# Redesigning an antibody against a Kushneria DUF3892 protein

A tyrosine near the N terminus of our target, a DUF3892 domain-containing protein from Kushneria, lies against loops from both chains of the starting antibody Fv. We follow replacements in its heavy chain (HC) and light chain (LC), numbered sequentially along each. Every mutant is compared with the parent sequence, the best design up to that point. All structures, gains, losses and ties here are computed estimates, not measurements.

Target: MHYRRVMATGCDPRGRITRLCNFSTGWVLVTATQAIREIETGRCQYYIQDDCGSSDLIVTRDREGCQLQVDPAGASRITLVNLLNC

Starting Fv: VH: EVQLVESGGGLVQPDGSLRLSCAVSGYSITSRVYWNWIRQTPGKGLEWVASVNYAGGAIYNPSVKGRITISRDGSKNTFYLQMNSLRAEDTAVYYCAKGGRGPMRLAFAVWGQGTLVTVSS VL: DIQLTQSPSSLSASVGDRVTITCRASKSVSNEDFNFLNWYQQKPGRAPKLLIYAASNLQSGVPSRFSGSGSGTDFTLTISSLQPEDFATYYCQQGYSDTVTFGQGTKVEIK

Folding the sequences together gives this model.
């Protein structure tokens, strides 16, 4: 199972994450839908890193479906929308 | 204190089936960690069998894929290993183990005591 | 998958000796941020006990005479002053690839 660093995100006008990017590895861009599927099947895990530490991305559900969030138990402080844009 | 206890081991005939259980106390099975099965044979050392994540996603050692299913039951705080089409090579002590969070998700800090599965020929 | 080869397969040492065990991976088990290499101690009839996680981090409750180092493909477990209770088999384990694998083990016997 791969553990993939997220360096940048894209979002829709409402701030929902639609894509994840890494500029230095064999994965360059994945959609949020694909990442959610990979997390839930156990094939891949995604994380962010800042000066405070690392946090996994988790899948949460609301009325509009699944979305990605930073695990509140993680050590990082940056939010997904405040990463670099891609 | 987190504790894991395996049960369900025993003697089984070739091509038979067996279900192992791992009862978890002191920690919720629905937490965002991986729940794991590792087996050990004399002389062969440790072999990872399967893992299940908090969302029910499962990953398997290719050597057992198609014959083995890992699952969990949040209401019983227990996870399982269903083994089918058993072979002599499946004879081992089976351990359940808890993974950690984040980069430690496949570092096994808490283990059960093990349960012996013997596949007789 | 990634094969882990430990050296030596067995050793005998005296109380107080410095003991070094190596683990070599067939492919890197590190990404840009972490080393996905762990060390376990196992005594006869007992489950493995985690000693070191992420190559160099000491697990809570483990004596400070145990330490780990390395990155990429080459890793080392060191016991700085061997004690009688350190008689055991030691395993490295990787959690980087699509599969989890363990080394074949190193048996440490105390003279």

## 1. What do HC R32D and I59D do together?

HC R32, in CDR-H1, rests against target I58. HC I59, in CDR-H2, grazes target M1, T41 and G42.

Prediction: The mutant scores below the parent sequence. D59 forms a salt bridge with target R43, but D32 lies near target D56 and D71, and the bridge from HC R101 to D71 disappears. Repulsion may outweigh the gain.

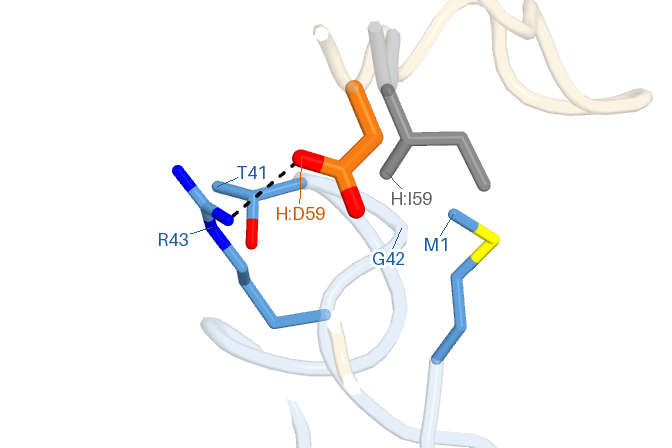
HC I59D beside target M1, T41, G42 and R43, with the old side chain gray, the new one orange and the target blue. Throughout, dashed lines are the polar contacts of just the one model drawn; the text follows the consensus of the predictions, so the two can differ.

## 2. What happens with HC Y34S?

This CDR-H1 tyrosine lies against target M1.

Prediction: The replacement is neutral. Serine makes no lasting contact, while HC Y54 gains a hydrogen bond to the target V59 backbone, perhaps compensating.

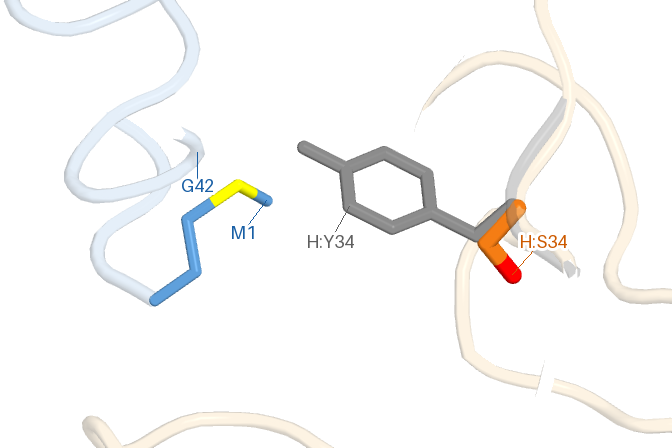
HC Y34S with target M1 and G42.

## 3. How do LC N31W and G95I fare?

LC N31, in CDR-L1, hydrogen-bonds to target Y47 and the Y3 backbone. LC G95, in CDR-L3, brushes target M1.

Prediction: Binding is greatly reduced in the model, and no reliable placement emerges. Bulk in place of a small polar residue could be responsible, though either replacement may contribute.

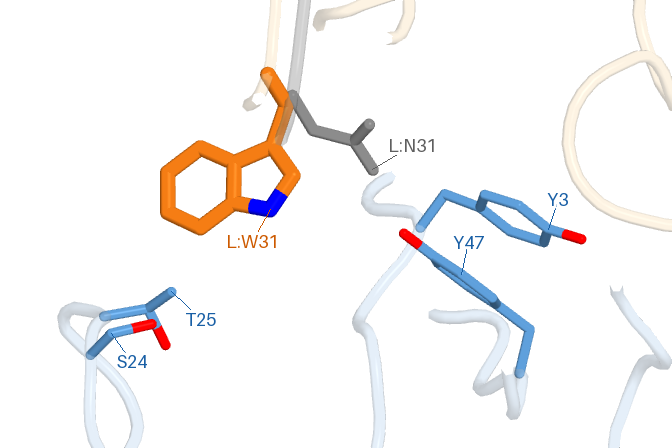
LC N31W overlaid on the parent pose, near target Y3, S24, T25 and Y47.

## 4. What about LC D33N with F34S?

In CDR-L1, D33 contacts target R5, Y47 and Q49, with a salt bridge to R5 and a hydrogen bond to Y47. LC F34 leans on target Y3 and Y47.

Prediction: The mutant is far inferior by the score, and its pose is uncertain. Removing a charge and an aromatic ring together probably costs this loop its grip.

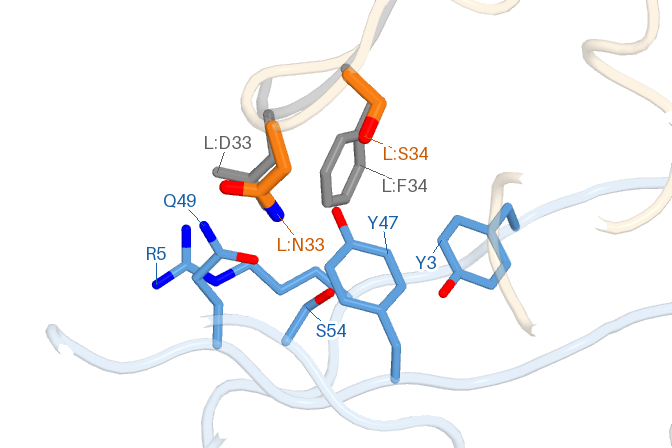
LC D33N and F34S overlaid on the parent pose, near target Y3, R5, Y47 and Q49.

## 5. How do HC R32I and LC G95L compare?

HC R32 meets target I58, and LC G95 skims target M1.

Prediction: The two designs score about level. I32 keeps the I58 contact, and L95 finds no stable partner. A nonpolar side chain may be enough at HC 32.

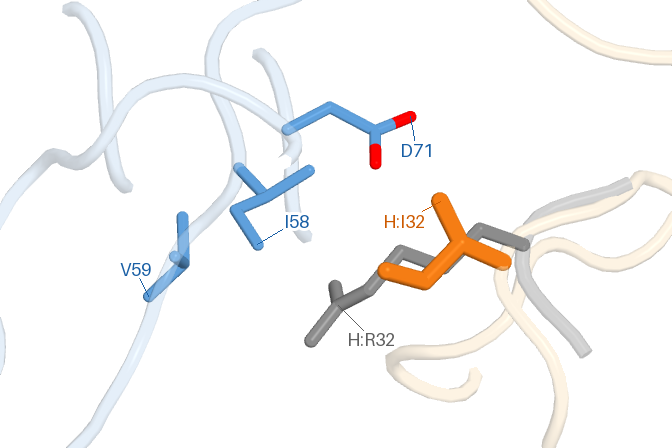
HC R32I with target I58, V59 and D71.

## 6. What does HC G57E do?

This CDR-H2 glycine lightly touches target E40, T41 and G42.

Prediction: The replacement is deleterious. The pose is unreliable, so crowding or repulsion from target E40 is only a guess.

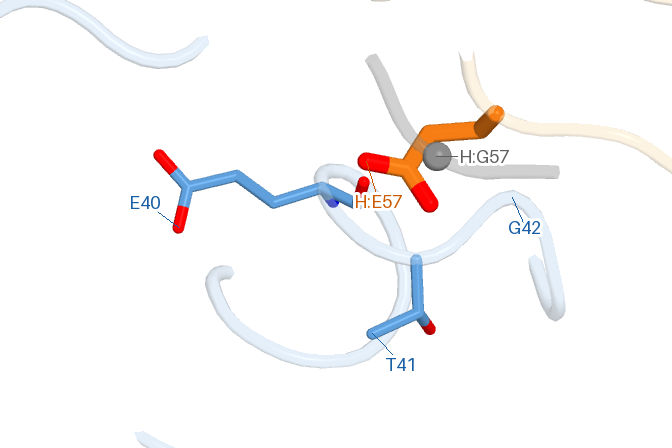
HC G57E with target E40, T41 and G42.

## 7. What follows from LC N31Y?

The asparagine's hydrogen bonds go to target Y47 and the Y3 backbone.

Prediction: The mutant scores far below the parent sequence, with no dependable pose. Together with the tryptophan mutant, this suggests that a large ring does not fit here.

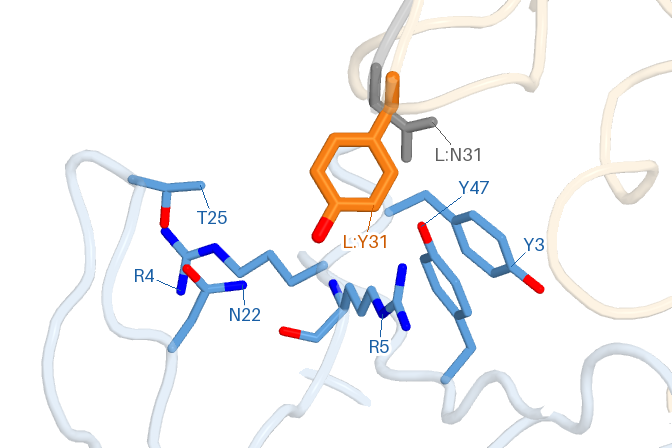
LC N31Y overlaid on the parent pose, near target Y3, R5, N22, T25 and Y47.

## 8. What is the effect of HC R105A?

This CDR-H3 arginine presses against target M1 and Y3.

Prediction: The mutant is superior by the score and becomes the parent sequence. Alanine only grazes M1, so the benefit may come from removing a charge from a largely nonpolar spot.

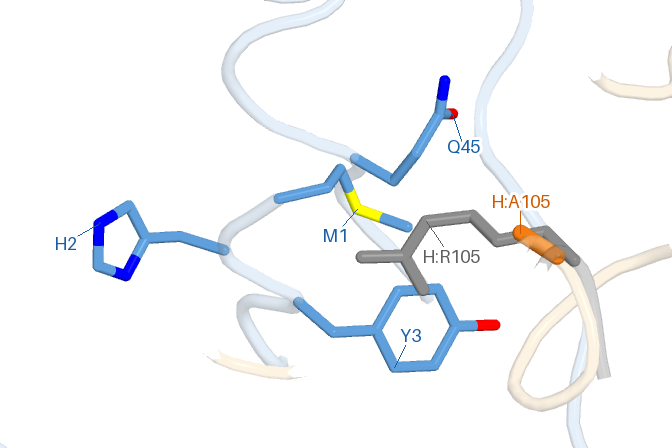
HC R105A with target M1, H2, Y3 and Q45.

## 9. What does LC F34Y change?

The phenylalanine sits against target Y3 and Y47.

Prediction: Modelled binding is essentially unchanged, so the parent sequence stays. Tyrosine instead contacts target Q49 and S54, hydrogen-bonding to Q49, in what looks like an even trade.

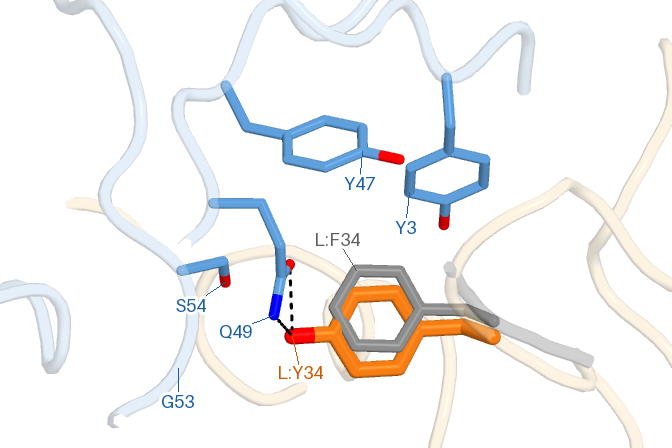
LC F34Y with target Y3, Y47, Q49 and S54.

## 10. How do HC Y54R and LC Y96L fare?

HC Y54, in CDR-H2, brushes target I39, I58 and V59. LC Y96, in CDR-L3, brushes target M1 and H2.

Prediction: The pair is strongly deleterious and leaves the pose unresolved. Such light contacts do not explain so large a drop.

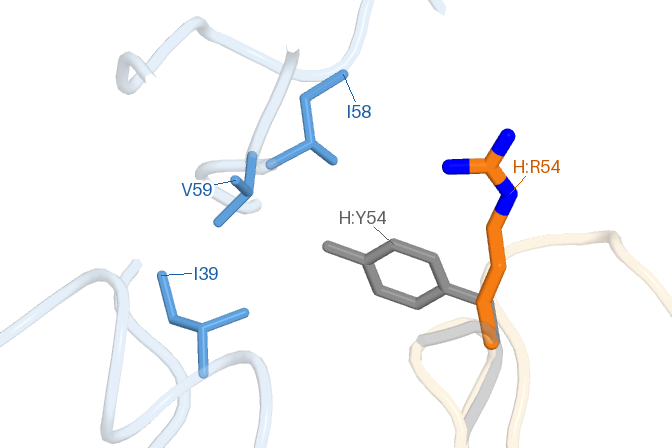
HC Y54R with target I39, I58 and V59.

## 11. What happens with HC A105G?

The alanine just reaches target M1.

Prediction: The mutant scores below the parent sequence. Glycine makes no lasting contact, and HC Y34 shifts from target G42 to M1. The methyl group may supply useful nonpolar surface or steady the loop.

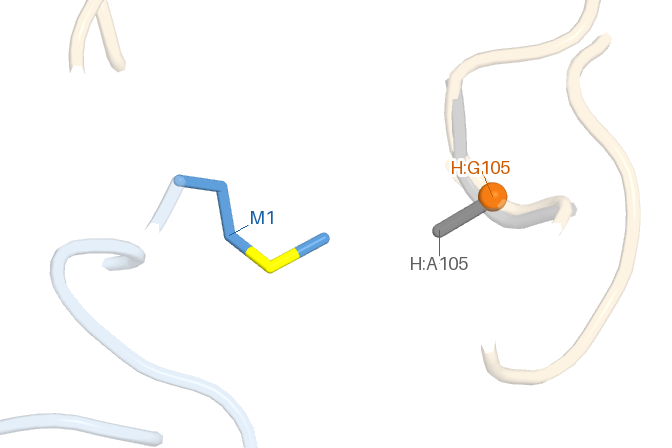
HC A105G with target M1.

## 12. What about LC D33E?

The aspartate forms a salt bridge with target R5, and both hydrogen-bonds to and rests on target Y47.

Prediction: Computed binding is reduced. Glutamate keeps the bridge and hydrogen bond but loses the close fit against Y47, so length seems to matter even when charge is preserved.

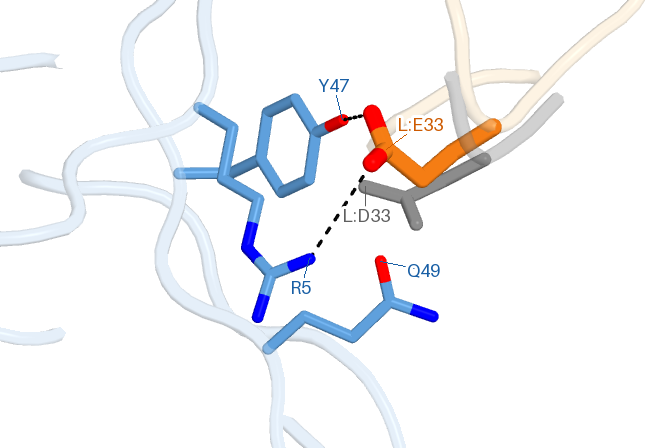
LC D33E with target R5, Y47 and Q49.

## 13. What does HC R32D do alone?

The arginine still lies along target I58.

Prediction: The mutant is inferior by the score. Aspartate gives up I58 and sits near target D71, supporting the repulsion suspected in mutant 1.

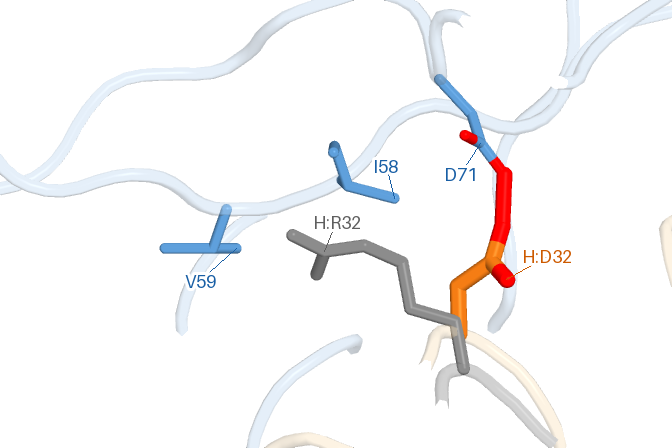
HC R32D with target I58, V59 and D71.

## 14. How do LC D33E and Y96K combine?

LC D33 engages target R5 and Y47, while LC Y96 skims target M1 and H2.

Prediction: The score falls far below the parent's, and no trustworthy pose appears. D33E alone costs less, so the lysine probably adds to the damage.

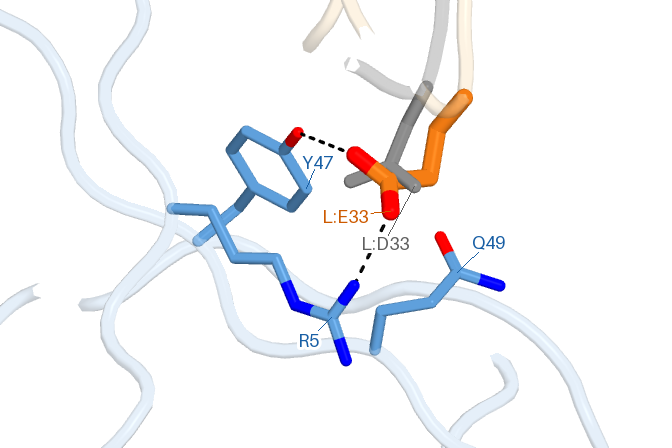
LC D33E with target R5, Y47 and Q49.

## 15. What do HC P103I and L106M do together?

Both are in CDR-H3, with P103 against target Y3 and L106 against target M1.

Prediction: The pair is beneficial, and both replacements enter the parent sequence. I103 reaches target Y47 as well as Y3, M106 keeps M1, and HC R32 gains a hydrogen bond to the target V59 backbone. Broader nonpolar contact may help, but neither replacement can be credited alone.

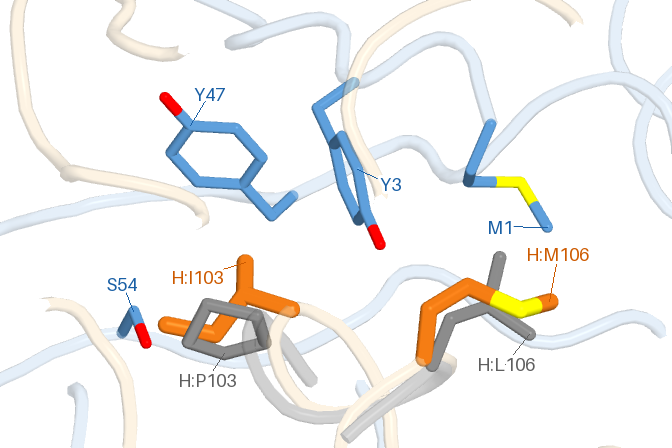
HC P103I and L106M with target M1, Y3, Y47 and S54.

## 16. How do HC R32Q and N53T compare?

HC R32 contacts target I58 and the V59 backbone. HC N53, in CDR-H2, hydrogen-bonds to the target I39 backbone.

Prediction: The mutant scores below the parent sequence. Q32 keeps the arginine's contacts, while T53 switches to target E40. The cause might be that switch, the lost positive charge, or LC D98 releasing target H2.

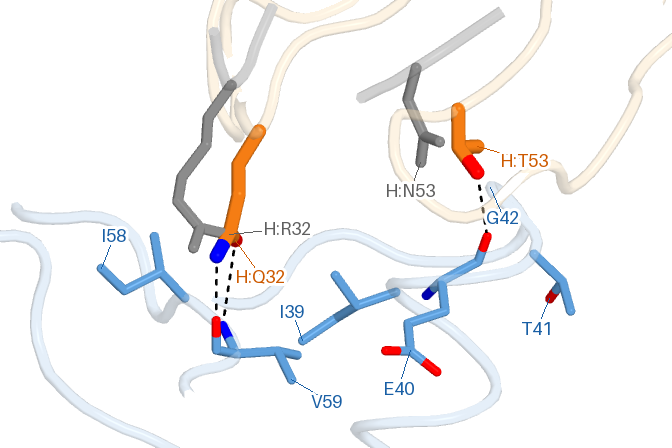
HC N53T and R32Q with target I39, E40, I58 and V59.

## 17. What follows from HC R32G and LC Y96F?

HC R32 holds target I58 and V59, and LC Y96 now rests on target Y3.

Prediction: The combination is deleterious. G32 has no lasting partner, and F96 only brushes target M1 and Y3. Lost contact at either position could account for it.

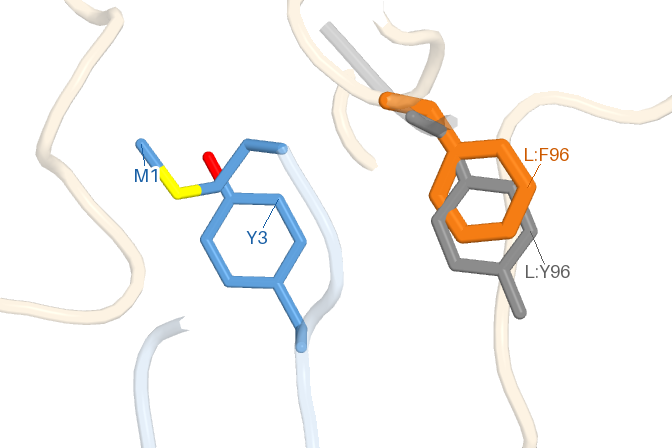
LC Y96F with target M1 and Y3.

## 18. What is the effect of HC A105L?

In the current parent, alanine lightly touches target Y3 and Q45.

Prediction: Modelled binding is improved, and the replacement is kept. Leucine nestles against target M1, Y3 and Q45, and CDR-H2 gains hydrogen bonds to target E40, although HC I103 loses its tyrosine contacts. Leucine seems to fill the space without arginine's charge.

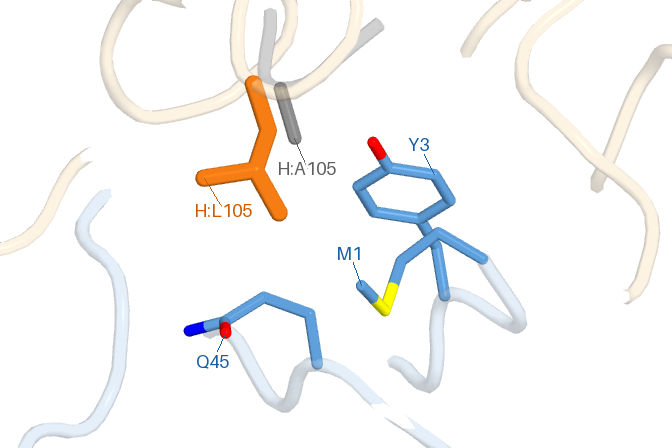
HC A105L with target M1, Y3 and Q45.

## What the target wants

Mutant 18 is the best overall, differing from the start by HC P103I, R105L and L106M. It scores far above the start, and its predicted interface is moderately confident.

Final Fv: VH: EVQLVESGGGLVQPDGSLRLSCAVSGYSITSRVYWNWIRQTPGKGLEWVASVNYAGGAIYNPSVKGRITISRDGSKNTFYLQMNSLRAEDTAVYYCAKGGRGIMLMAFAVWGQGTLVTVSS VL: DIQLTQSPSSLSASVGDRVTITCRASKSVSNEDFNFLNWYQQKPGRAPKLLIYAASNLQSGVPSRFSGSGSGTDFTLTISSLQPEDFATYYCQQGYSDTVTFGQGTKVEIK

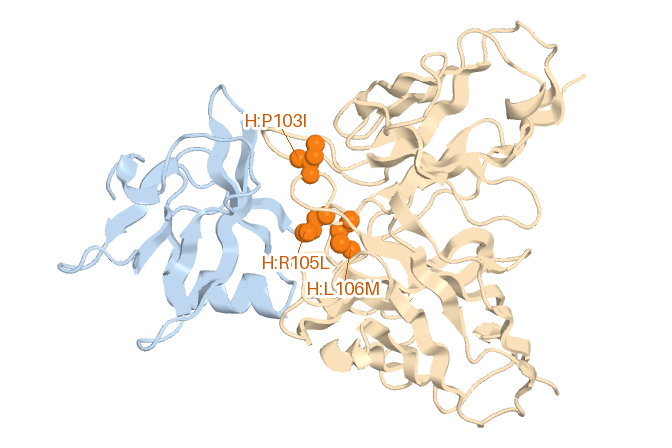
The final complex, with the target pale blue, the binder pale orange and side chains that differ from the start as orange spheres.

The predictions favor an uncharged, nonpolar side chain at HC 105, ideally leucine, to cover target M1, Y3 and Q45, with HC I103 and M106 supported only as a pair. In CDR-L1, they favor the compact polar N31 facing target Y47, the short acid D33 facing target R5, and phenylalanine or tyrosine at position 34. CDR-L3 holds target M1 through backbone hydrogen bonds and H2 through D98, and is best left with Y96.

On the heavy-chain side, HC 32 appears to need a side chain that can lie against target I58, such as arginine or isoleucine. HC R101 pairs with target D71, and HC N53 and Y54 hydrogen-bond to the I39–E40 stretch, though these roles are not tested singly.

The predictions argue against acids at HC 32 or 57, large rings at LC 31, a longer acid at LC 33, and arginine or glycine at HC 105.